The target is HicB-like antitoxin of toxin-antitoxin system domain-containing protein, a bacterial protein.

Target sequence: MKTFRYPIVIEKAKYNYAAYCPDFPGCVATAKTIEEVQQQLTEALISHLENLKASNQPIPATKSQLGYIDIQIEIPAS

Starting nanobody, numbered sequentially along the chain: QVQLQESGGGLVQAGGSLRLSCAASGRTSDIFQNGWYRQAPGKERELVATIYLGGNTYYADSVRGRFTIARDNAKNTVYLQMNSLNPEDTAVYYCNAHVPPDDDSPSEQYWGQGTQVTVSS

This is the structural model for those sequences.
Amino acid sequence: MKTFRYPIVIEKAKYNYAAYCPDFPGCVATAKTIEEVQQQLTEALISHLENLKASNQPIPATKSQLGYIDIQIEIPAS
Amino acid sequence: QVQLQESGGGLVQAGGSLRLSCAASGRTSDIFQNGWYRQAPGKERELVATIYLGGNTYYADSVRGRFTIARDNAKNTVYLQMNSLNPEDTAVYYCNAHVPPDDDSPSEQYWGQGTQVTVSS
């Protein structure tokens, strides 16, 4: 059993969340909670990777890395 | 639930440009991701460009820098601007949309019928 780690992007919509993985641009998911959308995207990625295995294709390592920066700007009081 | 219709395809000379449109109707407020795919004769359908809910985009390496995907939510329309076309871009282009499934509609994806793009040398 080998573990592969991929970064994901979670986007807030009005009533739910959407998620995608930059390394597999066609794999997407949506759900009402962050936990659920992570689970749904995990299942989509597992299905995609199983298809790669069945086709004797290598499972790619991620080409993405997460980064966070802090930006300080003045916001006028409304 | 969602109906998609492509337009804007046709014959164009190498080096030319086309803009494809994908008009959506039905429950369009549920769409959270749009994409453009293409299928050339004898090849599998391939992803060309994607636009995500937050506006981030993806492009296949073969079209990066030449094609631009854009979404107009007010018109429920997604565009693919194709510049610097070459004969290898000849294909049927399909748009798609992802929506959340529900009890009445278990499908998560909807596809258009496709529009032919032919690039002559």
């Amino acid at each position: 059993m080998k573990t592969f780690r991929y970064p994901i992007v979670i986007e807030k919509a009005k009533y739910n969340y959407a998620a995608y993985c930059p390394d597999f641009p066609g794999c997407v998911a949506t759900a009402k909670t962050i936990e659920e959308v992570q689970q749904q995207l995990t299942e989509a990625l597992i299905s995609h990777l199983e298809n790669l295995k069945a086709s004797n294709q290598p499972i790619p390592a991620t080409k993405s890395q997460l980064g966070y920066i802090d930006i300080q700007i003045e916001i006028p009081a409304s | 639930q969602v109906q998609l219709q492509e337009s804007g395809g046709g014959l164009v000379q190498a080096g030319g440009s086309l803009r494809l449109s994908c008009a959506a109707s039905g429950r369009t407020s549920d769409i959270f991701q749009n994409g453009w795919y293409r299928q050339a004769p004898g090849k599998e359908r391939e992803l060309v460009a994607t636009i995500y809910l937050g506006g981030n985009t993806y492009y296949a390496d073969s079209v990066r820098g030449r094609f631009t995907i854009a979404r107009d939510n007010a018109k429920n329309t997604v565009y693919l601007q194709m510049n610097s076309l070459n004969p290898e871009d000849t294909a049927v282009y399909y748009c798609n949309a992802h929506v959340p499934p529900d009890d009445d509609s278990p499908s998560e994806q909807y596809w258009g019928q496709g529009t032919q793009v032919t690039v002559s040398s």

Every structure and every outcome here is computed from modelled interfaces; none has been measured by experiment.

What does Q33M + P100D do to the starting design, changing one residue in CDR1 and one in CDR3?

Prediction: The variant is computed to be favorable and becomes the working design. Pro100 of the binder packs on the target's Thr30. Asp100 instead packs on Ala13, Tyr15 and Asn16, and its side chain hydrogen-bonds to Asn16 and to the backbone of Lys14, Tyr15 and Asn16. Residue 33 packs on the target's Val28 before and after. The likely reason is that a small, polar acid suits this loop better than proline, though the two mutations are not tested apart.

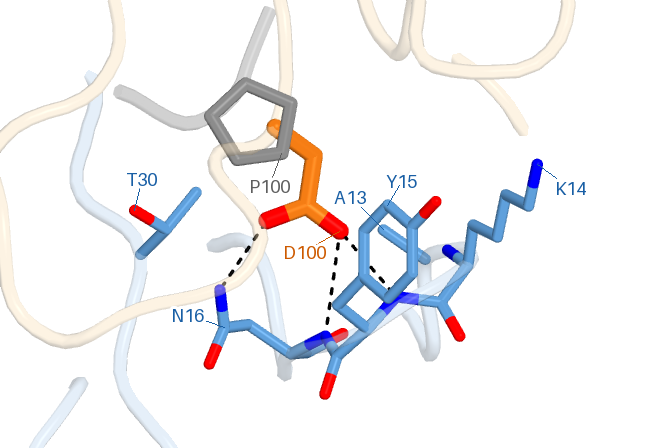
P100D with the old side chain in gray, the new one in orange and the target's residues in blue, including Ala13, Lys14, Tyr15, Asn16 and Thr30; the old binder is laid onto the new pose. Dashes in these pictures mark polar contacts in a single prediction; the discussion ignores those that don't recur across predictions.

What follows from L53M + D100W, which alters CDR2 and the newly placed Asp100?

Prediction: Predicted affinity falls sharply, and the working design stays as it is. In that design, Leu53 packs on the target's Ala13 and makes a backbone hydrogen bond to Glu11, while Asp100 holds the Lys14 to Asn16 loop. The variant has no reliably modelled pose, so no new contacts can be compared. Tryptophan is bulky and cannot replace the hydrogen bonds of an acid, which may explain much of the loss, but L53M could contribute.

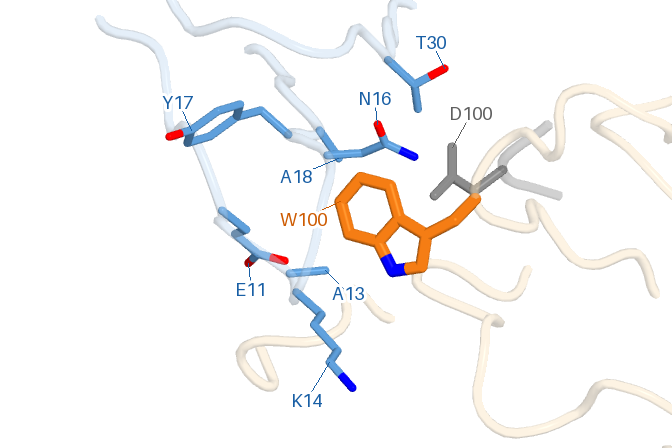
D100W, drawn with target residues including Glu11, Ala13, Lys14, Asn16 and Thr30.

How does the working design respond to G55K + P101L + D102M, one mutation in CDR2 and two in CDR3?

Prediction: The variant is computed to be neutral, so it is not carried forward. Residue 55 has no steady target contact as glycine or as lysine. Leu101 keeps the backbone hydrogen bond to the target's Asn16 that Pro101 makes, and Met102 still packs on Tyr15, as Asp102 does. Met33 loses its packing on Val28. The small net effect probably reflects how much of the local contact survives.

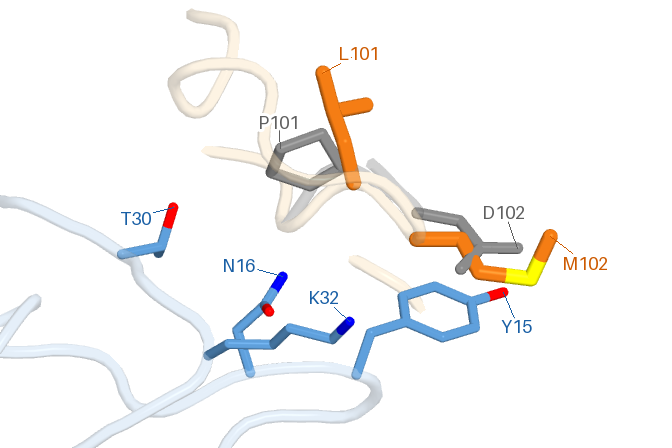
P101L and D102M, drawn with target residues Tyr15, Asn16, Thr30 and Lys32.

What is the effect of F32L + Y52W + D100V, spread over all three CDRs?

Prediction: The modelled interface deteriorates greatly, and the working design is kept. There, Phe32 packs on the target's Ala18, Val28 and Thr30; Tyr52 packs on Tyr20 and hydrogen-bonds through its side chain to the backbone of Pro25; and Asp100 grips the Lys14 to Asn16 loop. No trustworthy pose emerges for the variant. Valine has no polar side-chain group to replace the hydrogen bonds of Asp100, a plausible cause, but the three mutations cannot be separated.

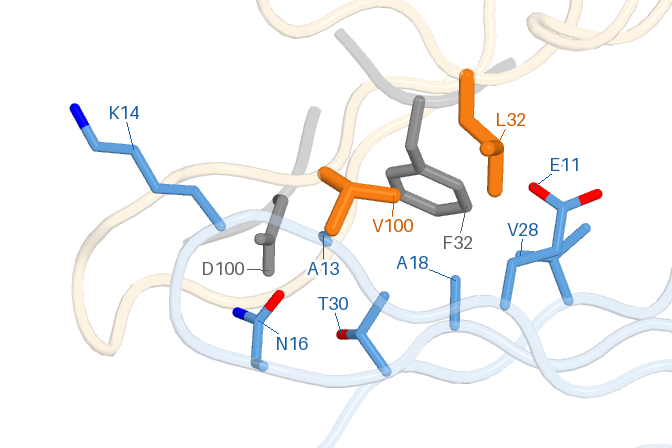
F32L and D100V, drawn with target residues including Ala13, Lys14, Asn16, Ala18, Val28 and Thr30.

What changes with S29D + Y52F + D104S, one mutation in each CDR?

Prediction: Predicted affinity stays about level, and the working design does not change. Phe52 loses the side-chain hydrogen bond to the backbone of the target's Pro25, but packs on Tyr20, Pro25 and Val28. Asp29 makes only slight contact with Lys14, where Ser29 has a hydrogen bond, and Ser104 loses a faint contact with Lys32. Elsewhere, the binder's Asp61 gains a salt bridge with the target's Lys63. Keeping an aromatic ring at position 52 may offset the missing hydroxyl.

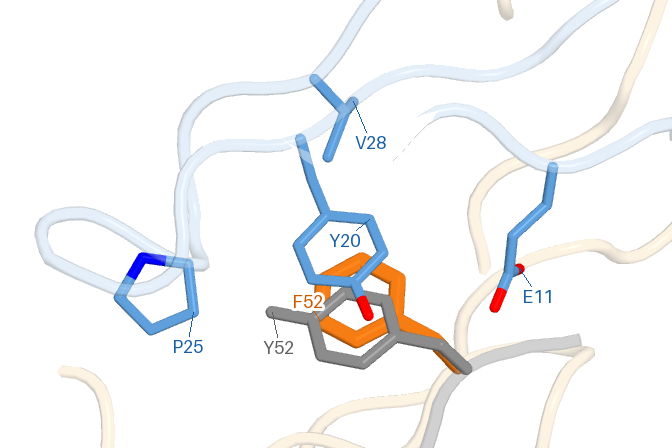
Y52F, drawn with target residues Glu11, Tyr20, Pro25 and Val28.

What does D30G + D102G + D103P do, removing three acidic side chains from CDR1 and CDR3?

Prediction: The variant is computed to be favorable, and all three mutations enter the working design. Gly30 gives up a salt bridge with the target's Lys14 and packing on Tyr15. In CDR3, Gly102 makes a backbone hydrogen bond to Asn16, and Pro103 packs on Tyr15, which Asp102 did before. The binder's Asp104 also gains a salt bridge with Lys32. The new CDR3 contacts may outweigh the CDR1 loss, but the share of each mutation is unknown.

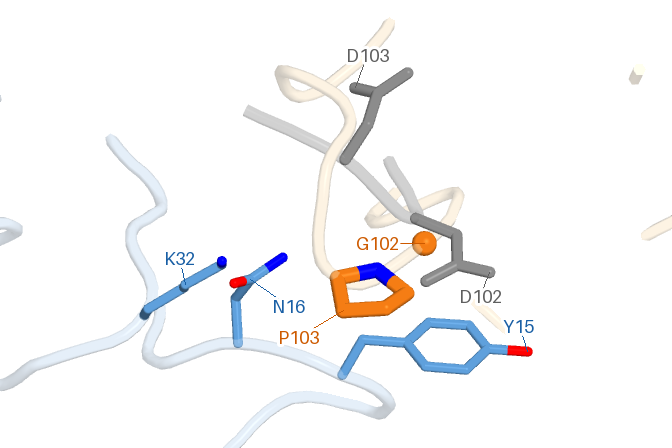
D102G and D103P, drawn with target residues Tyr15, Asn16 and Lys32.

How does Y52L + G54S, a pair of CDR2 mutations, affect the working design?

Prediction: Predicted affinity drops by a large margin, so neither mutation is kept. Tyr52 packs on the target's Tyr20 and Pro25 and hydrogen-bonds to the backbone of Pro25, while Gly54 makes a backbone hydrogen bond to Glu11. The variant's pose is too uncertain to show what replaces them. Leucine is greasy but lacks both the aromatic ring and the hydroxyl, which may account for part of the loss; G54S is not isolated.

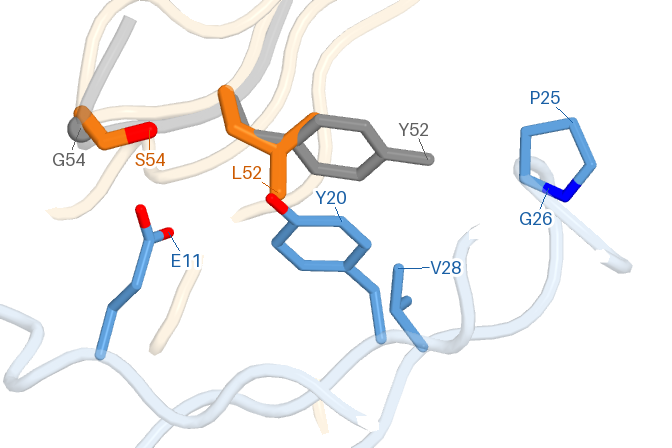
Y52L and G54S, drawn with target residues Glu11, Tyr20, Pro25, Gly26 and Val28, with the variant laid onto the earlier design's pose.

What happens with M33R + S105Q, which puts longer polar side chains into CDR1 and CDR3?

Prediction: The modelled interface neither improves nor deteriorates appreciably, and the working design stands. Met33 has only light contact with the target's Pro25, Gly26 and Val28. Arg33 exchanges this for a side-chain hydrogen bond to the backbone of Pro25. Residue 105 grazes Asn16 as serine and as glutamine. The polar gain at position 33 perhaps roughly balances the greasy contact it replaces.

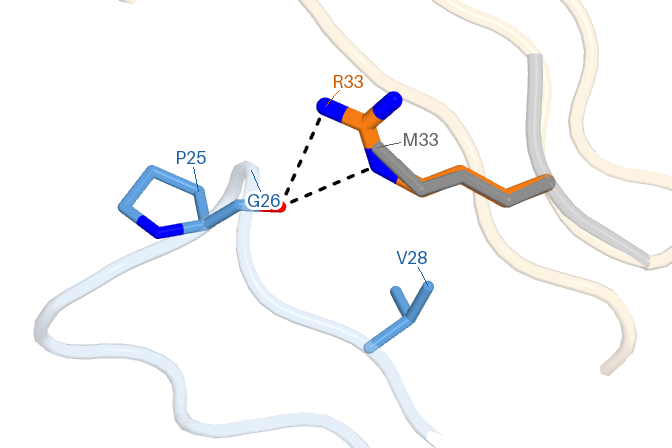
M33R, drawn with target residues Pro25, Gly26 and Val28.

What results from P103V + S105G, two mutations in CDR3?

Prediction: The variant is computed to be unfavorable, and the working design keeps Pro103 and Ser105. Pro103 packs on the target's Tyr15, whereas Val103 only grazes Asn16. Other CDR3 contacts disappear too: one hydrogen bond from Asp100 to the backbone of Lys14, the backbone hydrogen bond from Gly102 to Asn16, and the salt bridge between Asp104 and Lys32. Met33 regains packing on Val28. Losing the proline's contact with an aromatic residue may matter, but S105G could also disturb the loop.

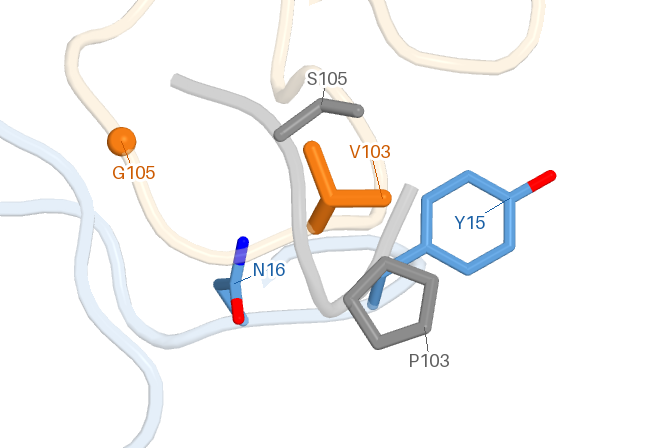
P103V and S105G, drawn with target residues Tyr15 and Asn16.

What does Y52E + S107G do, placing an acid in CDR2 and a glycine in CDR3?

Prediction: Predicted affinity falls steeply, and the working design remains unchanged. Tyr52 has its packing on the target's Tyr20 and Pro25 and its hydrogen bond to the backbone of Pro25; Ser107 packs on Thr30. No dependable pose is available for the variant. A charged side chain without a ring is a poor substitute for tyrosine at this spot, a likely factor, though S107G is also present.

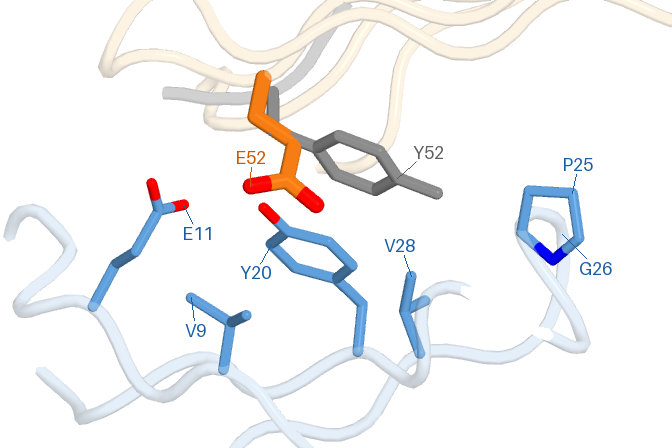
Y52E, drawn with target residues Val9, Glu11, Tyr20, Pro25, Gly26 and Val28, with the variant laid onto the earlier design's pose.

How does the working design take S29D + P101E, an added acid in CDR1 and another in CDR3?

Prediction: The modelled interface improves, and both mutations are carried forward. Ser29 packs on the target's Lys14 and hydrogen-bonds to it; Asp29 keeps the packing and forms a salt bridge with that lysine. Residue 101 touches Tyr15 only lightly before and after. Opposite charges at position 29 and Lys14 offer a simple reason for the gain, but the contacts do not show what P101E adds.

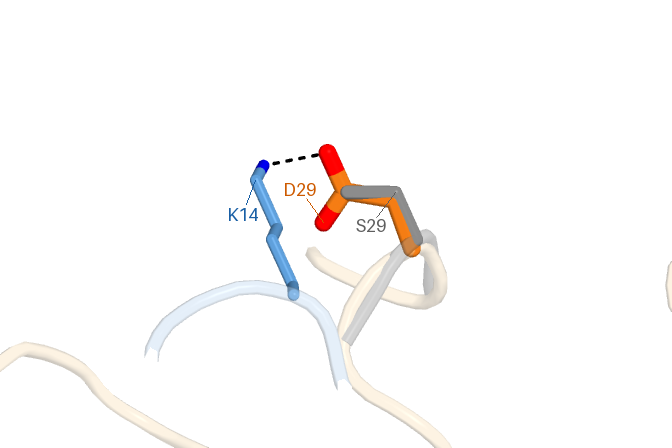
S29D, drawn with the target's Lys14.

What is the consequence of Y52W + Y58F, two aromatic exchanges in CDR2?

Prediction: The variant is computed to be unfavorable, so the working design retains both tyrosines. Trp52 still packs on the target's Tyr20 and picks up Val28, but loses its packing on Pro25 and the hydrogen bond to that residue's backbone. Phe58 keeps Pro25 and adds Tyr20 and Pro22. Asp61 gains a salt bridge with Lys63, while Leu53 loses Ala13. The larger ring at position 52 may fit less well, and the new contacts do not make up the difference.

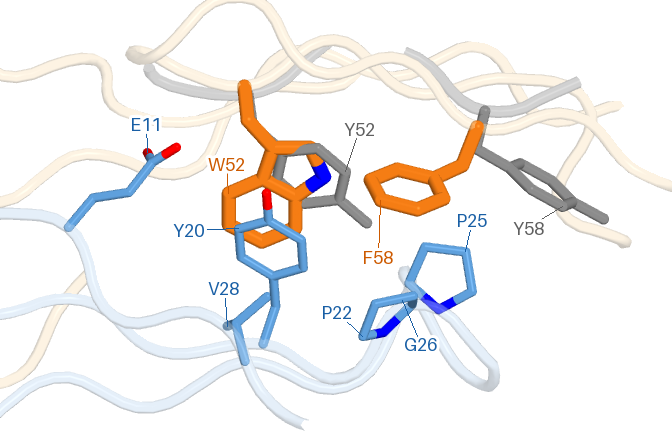
Y52W and Y58F, drawn with target residues Glu11, Tyr20, Pro22, Pro25, Gly26 and Val28.

What does Y52K + G102R + D104Y do, with two basic side chains and one aromatic one?

Prediction: Predicted affinity falls heavily, and none of the three is retained. Lys52 still packs on the target's Tyr20 but loses Pro25 entirely. Arg102 keeps the backbone hydrogen bond to Asn16. Tyr104 gives up the salt bridge with Lys32, packing on that lysine instead and making a backbone hydrogen bond to Asn16. Replacing an aromatic ring with a charged chain at position 52 and removing an acid near Lys32 are both plausible costs.

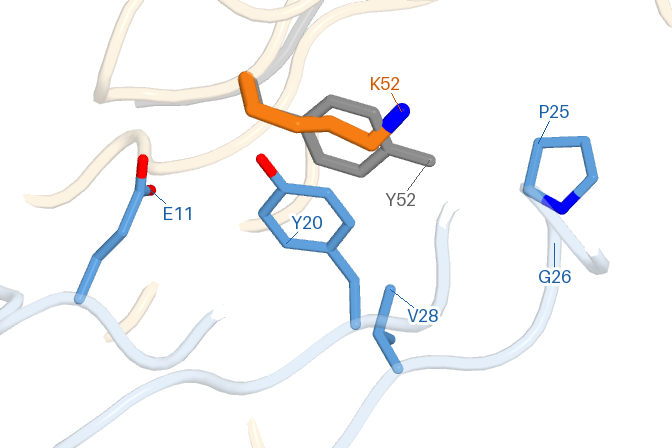
Y52K, drawn with target residues Glu11, Tyr20, Pro25, Gly26 and Val28.

How does H98F + S105E, a pair of CDR3 mutations, compare with the working design?

Prediction: The variant is computed to be neutral, leaving the working design in place. Phe98 packs on the target's Val28 just as His98 does, and Glu105 touches Asn16 as lightly as Ser105. Both residues at position 98 are aromatic, which probably explains why the contact survives the exchange.

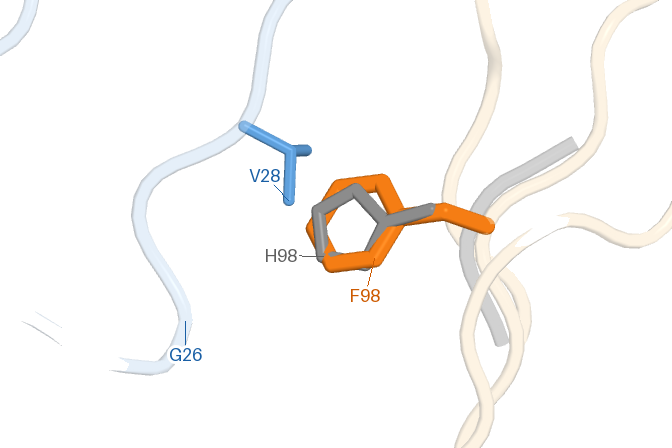
H98F, drawn with target residues Gly26 and Val28.

What happens with D100F + P103L, which makes CDR3 greasier at one position and keeps it greasy at another?

Prediction: The modelled interface deteriorates severely, and Asp100 and Pro103 stay. Asp100 packs on the target's Ala13, Tyr15 and Asn16 and hydrogen-bonds along the Lys14 to Asn16 loop; Pro103 packs on Tyr15. The variant yields no pose firm enough to compare. Phenylalanine cannot supply the polar contacts of Asp100, which probably contributes, but the effect of P103L is not separated.

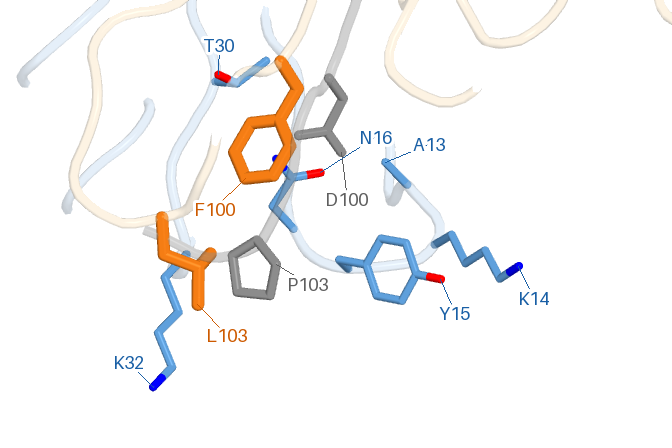
D100F and P103L, drawn with target residues including Ala13, Lys14, Tyr15, Asn16, Thr30 and Lys32.

What is the effect of Y52L + N56H, both in CDR2?

Prediction: Predicted affinity is far lower, and the working design is not altered. Tyr52 contacts the target's Tyr20 and Pro25, while Asn56 hydrogen-bonds to Tyr20. The model gives no clear pose for the variant, so the fate of these contacts is unknown. Loss of the aromatic ring and hydroxyl at position 52 is a reasonable explanation, with N56H as a possible second cause.

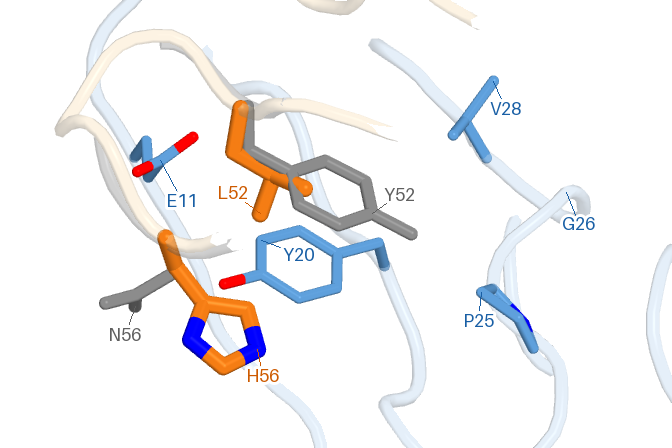
Y52L and N56H, drawn with target residues Glu11, Tyr20, Pro25, Gly26 and Val28, with the variant laid onto the earlier design's pose.

What does Y58N + G102D do, with one mutation in CDR2 and one in CDR3?

Prediction: The variant comes out about even with the working design and does not replace it. Asn58 still packs on the target's Pro25, as Tyr58 does, and Asp102 retains the backbone hydrogen bond to Asn16. That bond comes from the binder's backbone, so it may tolerate a change of side chain.

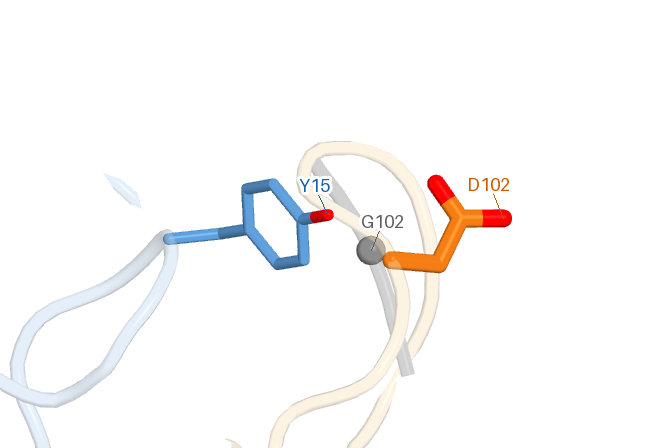
G102D, drawn with the target's Tyr15.

How does Y52D + D104G, which moves an acid into CDR2 and takes one out of CDR3, affect the working design?

Prediction: The variant is computed to be strongly unfavorable and is not adopted. Tyr52 packs on the target's Tyr20 and Pro25 and hydrogen-bonds to the backbone of Pro25; Asp104 forms a salt bridge with Lys32. No settled pose shows what remains. A small charged side chain cannot replace the ring of Tyr52, and glycine cannot replace the charge of Asp104, so either change may contribute.

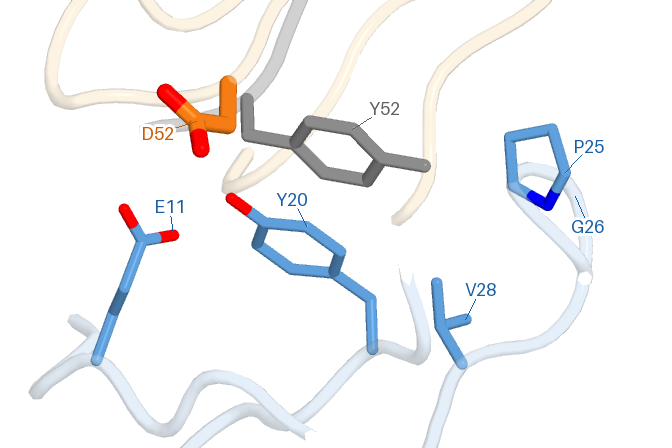
Y52D, drawn with target residues Glu11, Tyr20, Pro25, Gly26 and Val28, with the variant laid onto the earlier design's pose.

Which design is best overall?

Prediction: It is the working design reached with S29D + P101E. It differs from the start by S29D, D30G, Q33M, P100D, P101E, D102G and D103P. Its predicted affinity is far higher than that of the start, though confidence in the modelled interface is only moderate.

Best design: QVQLQESGGGLVQAGGSLRLSCAASGRTDGIFMNGWYRQAPGKERELVATIYLGGNTYYADSVRGRFTIARDNAKNTVYLQMNSLNPEDTAVYYCNAHVDEGPDSPSEQYWGQGTQVTVSS

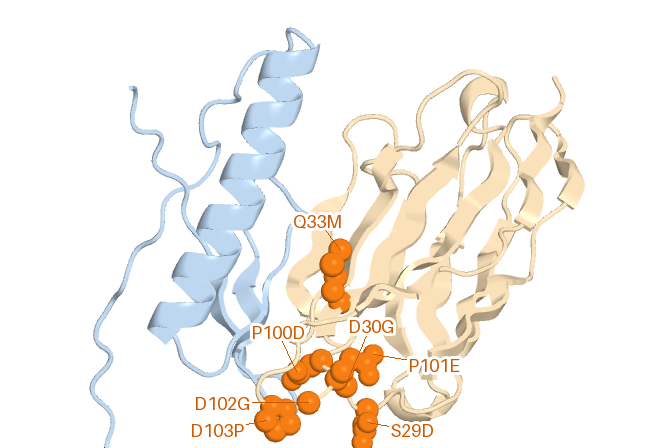
The whole complex, with the target in pale blue, the binder in pale orange and the side chains that differ from the start as orange spheres.

What does this target want from a binder?

Prediction: The predictions favor a compact acid at position 100, facing the target's Ala13 to Asn16 loop. Every variant with tryptophan, valine or phenylalanine there fares far worse, although always alongside other mutations. At position 52, they favor tyrosine against Tyr20 and Pro25. Phenylalanine appears tolerable in one mixed variant; tryptophan, leucine and charged residues all accompany losses and are best avoided.

Acids also suit the lysines: Asp29 beside Lys14 and Asp104 beside Lys32. The evidence is mixed, since S29D brings no gain in its first variant and D104S is part of a neutral one. Proline at 103 looks better than valine or leucine for meeting Tyr15, with the same caution about paired mutations.

Phe32, Leu53, Gly54, Asn56 and Ser107 also contact the target, and each is changed only in variants that fare far worse, so keeping them is prudent but not proven necessary. Positions 33, 58, 98, 102 and 105 seem more forgiving, since each accepts at least one exchange in a neutral variant. Above all, the predictions favor preserving the polar grip of Asp100 and the aromatic contact of Tyr52 while tuning charge around them.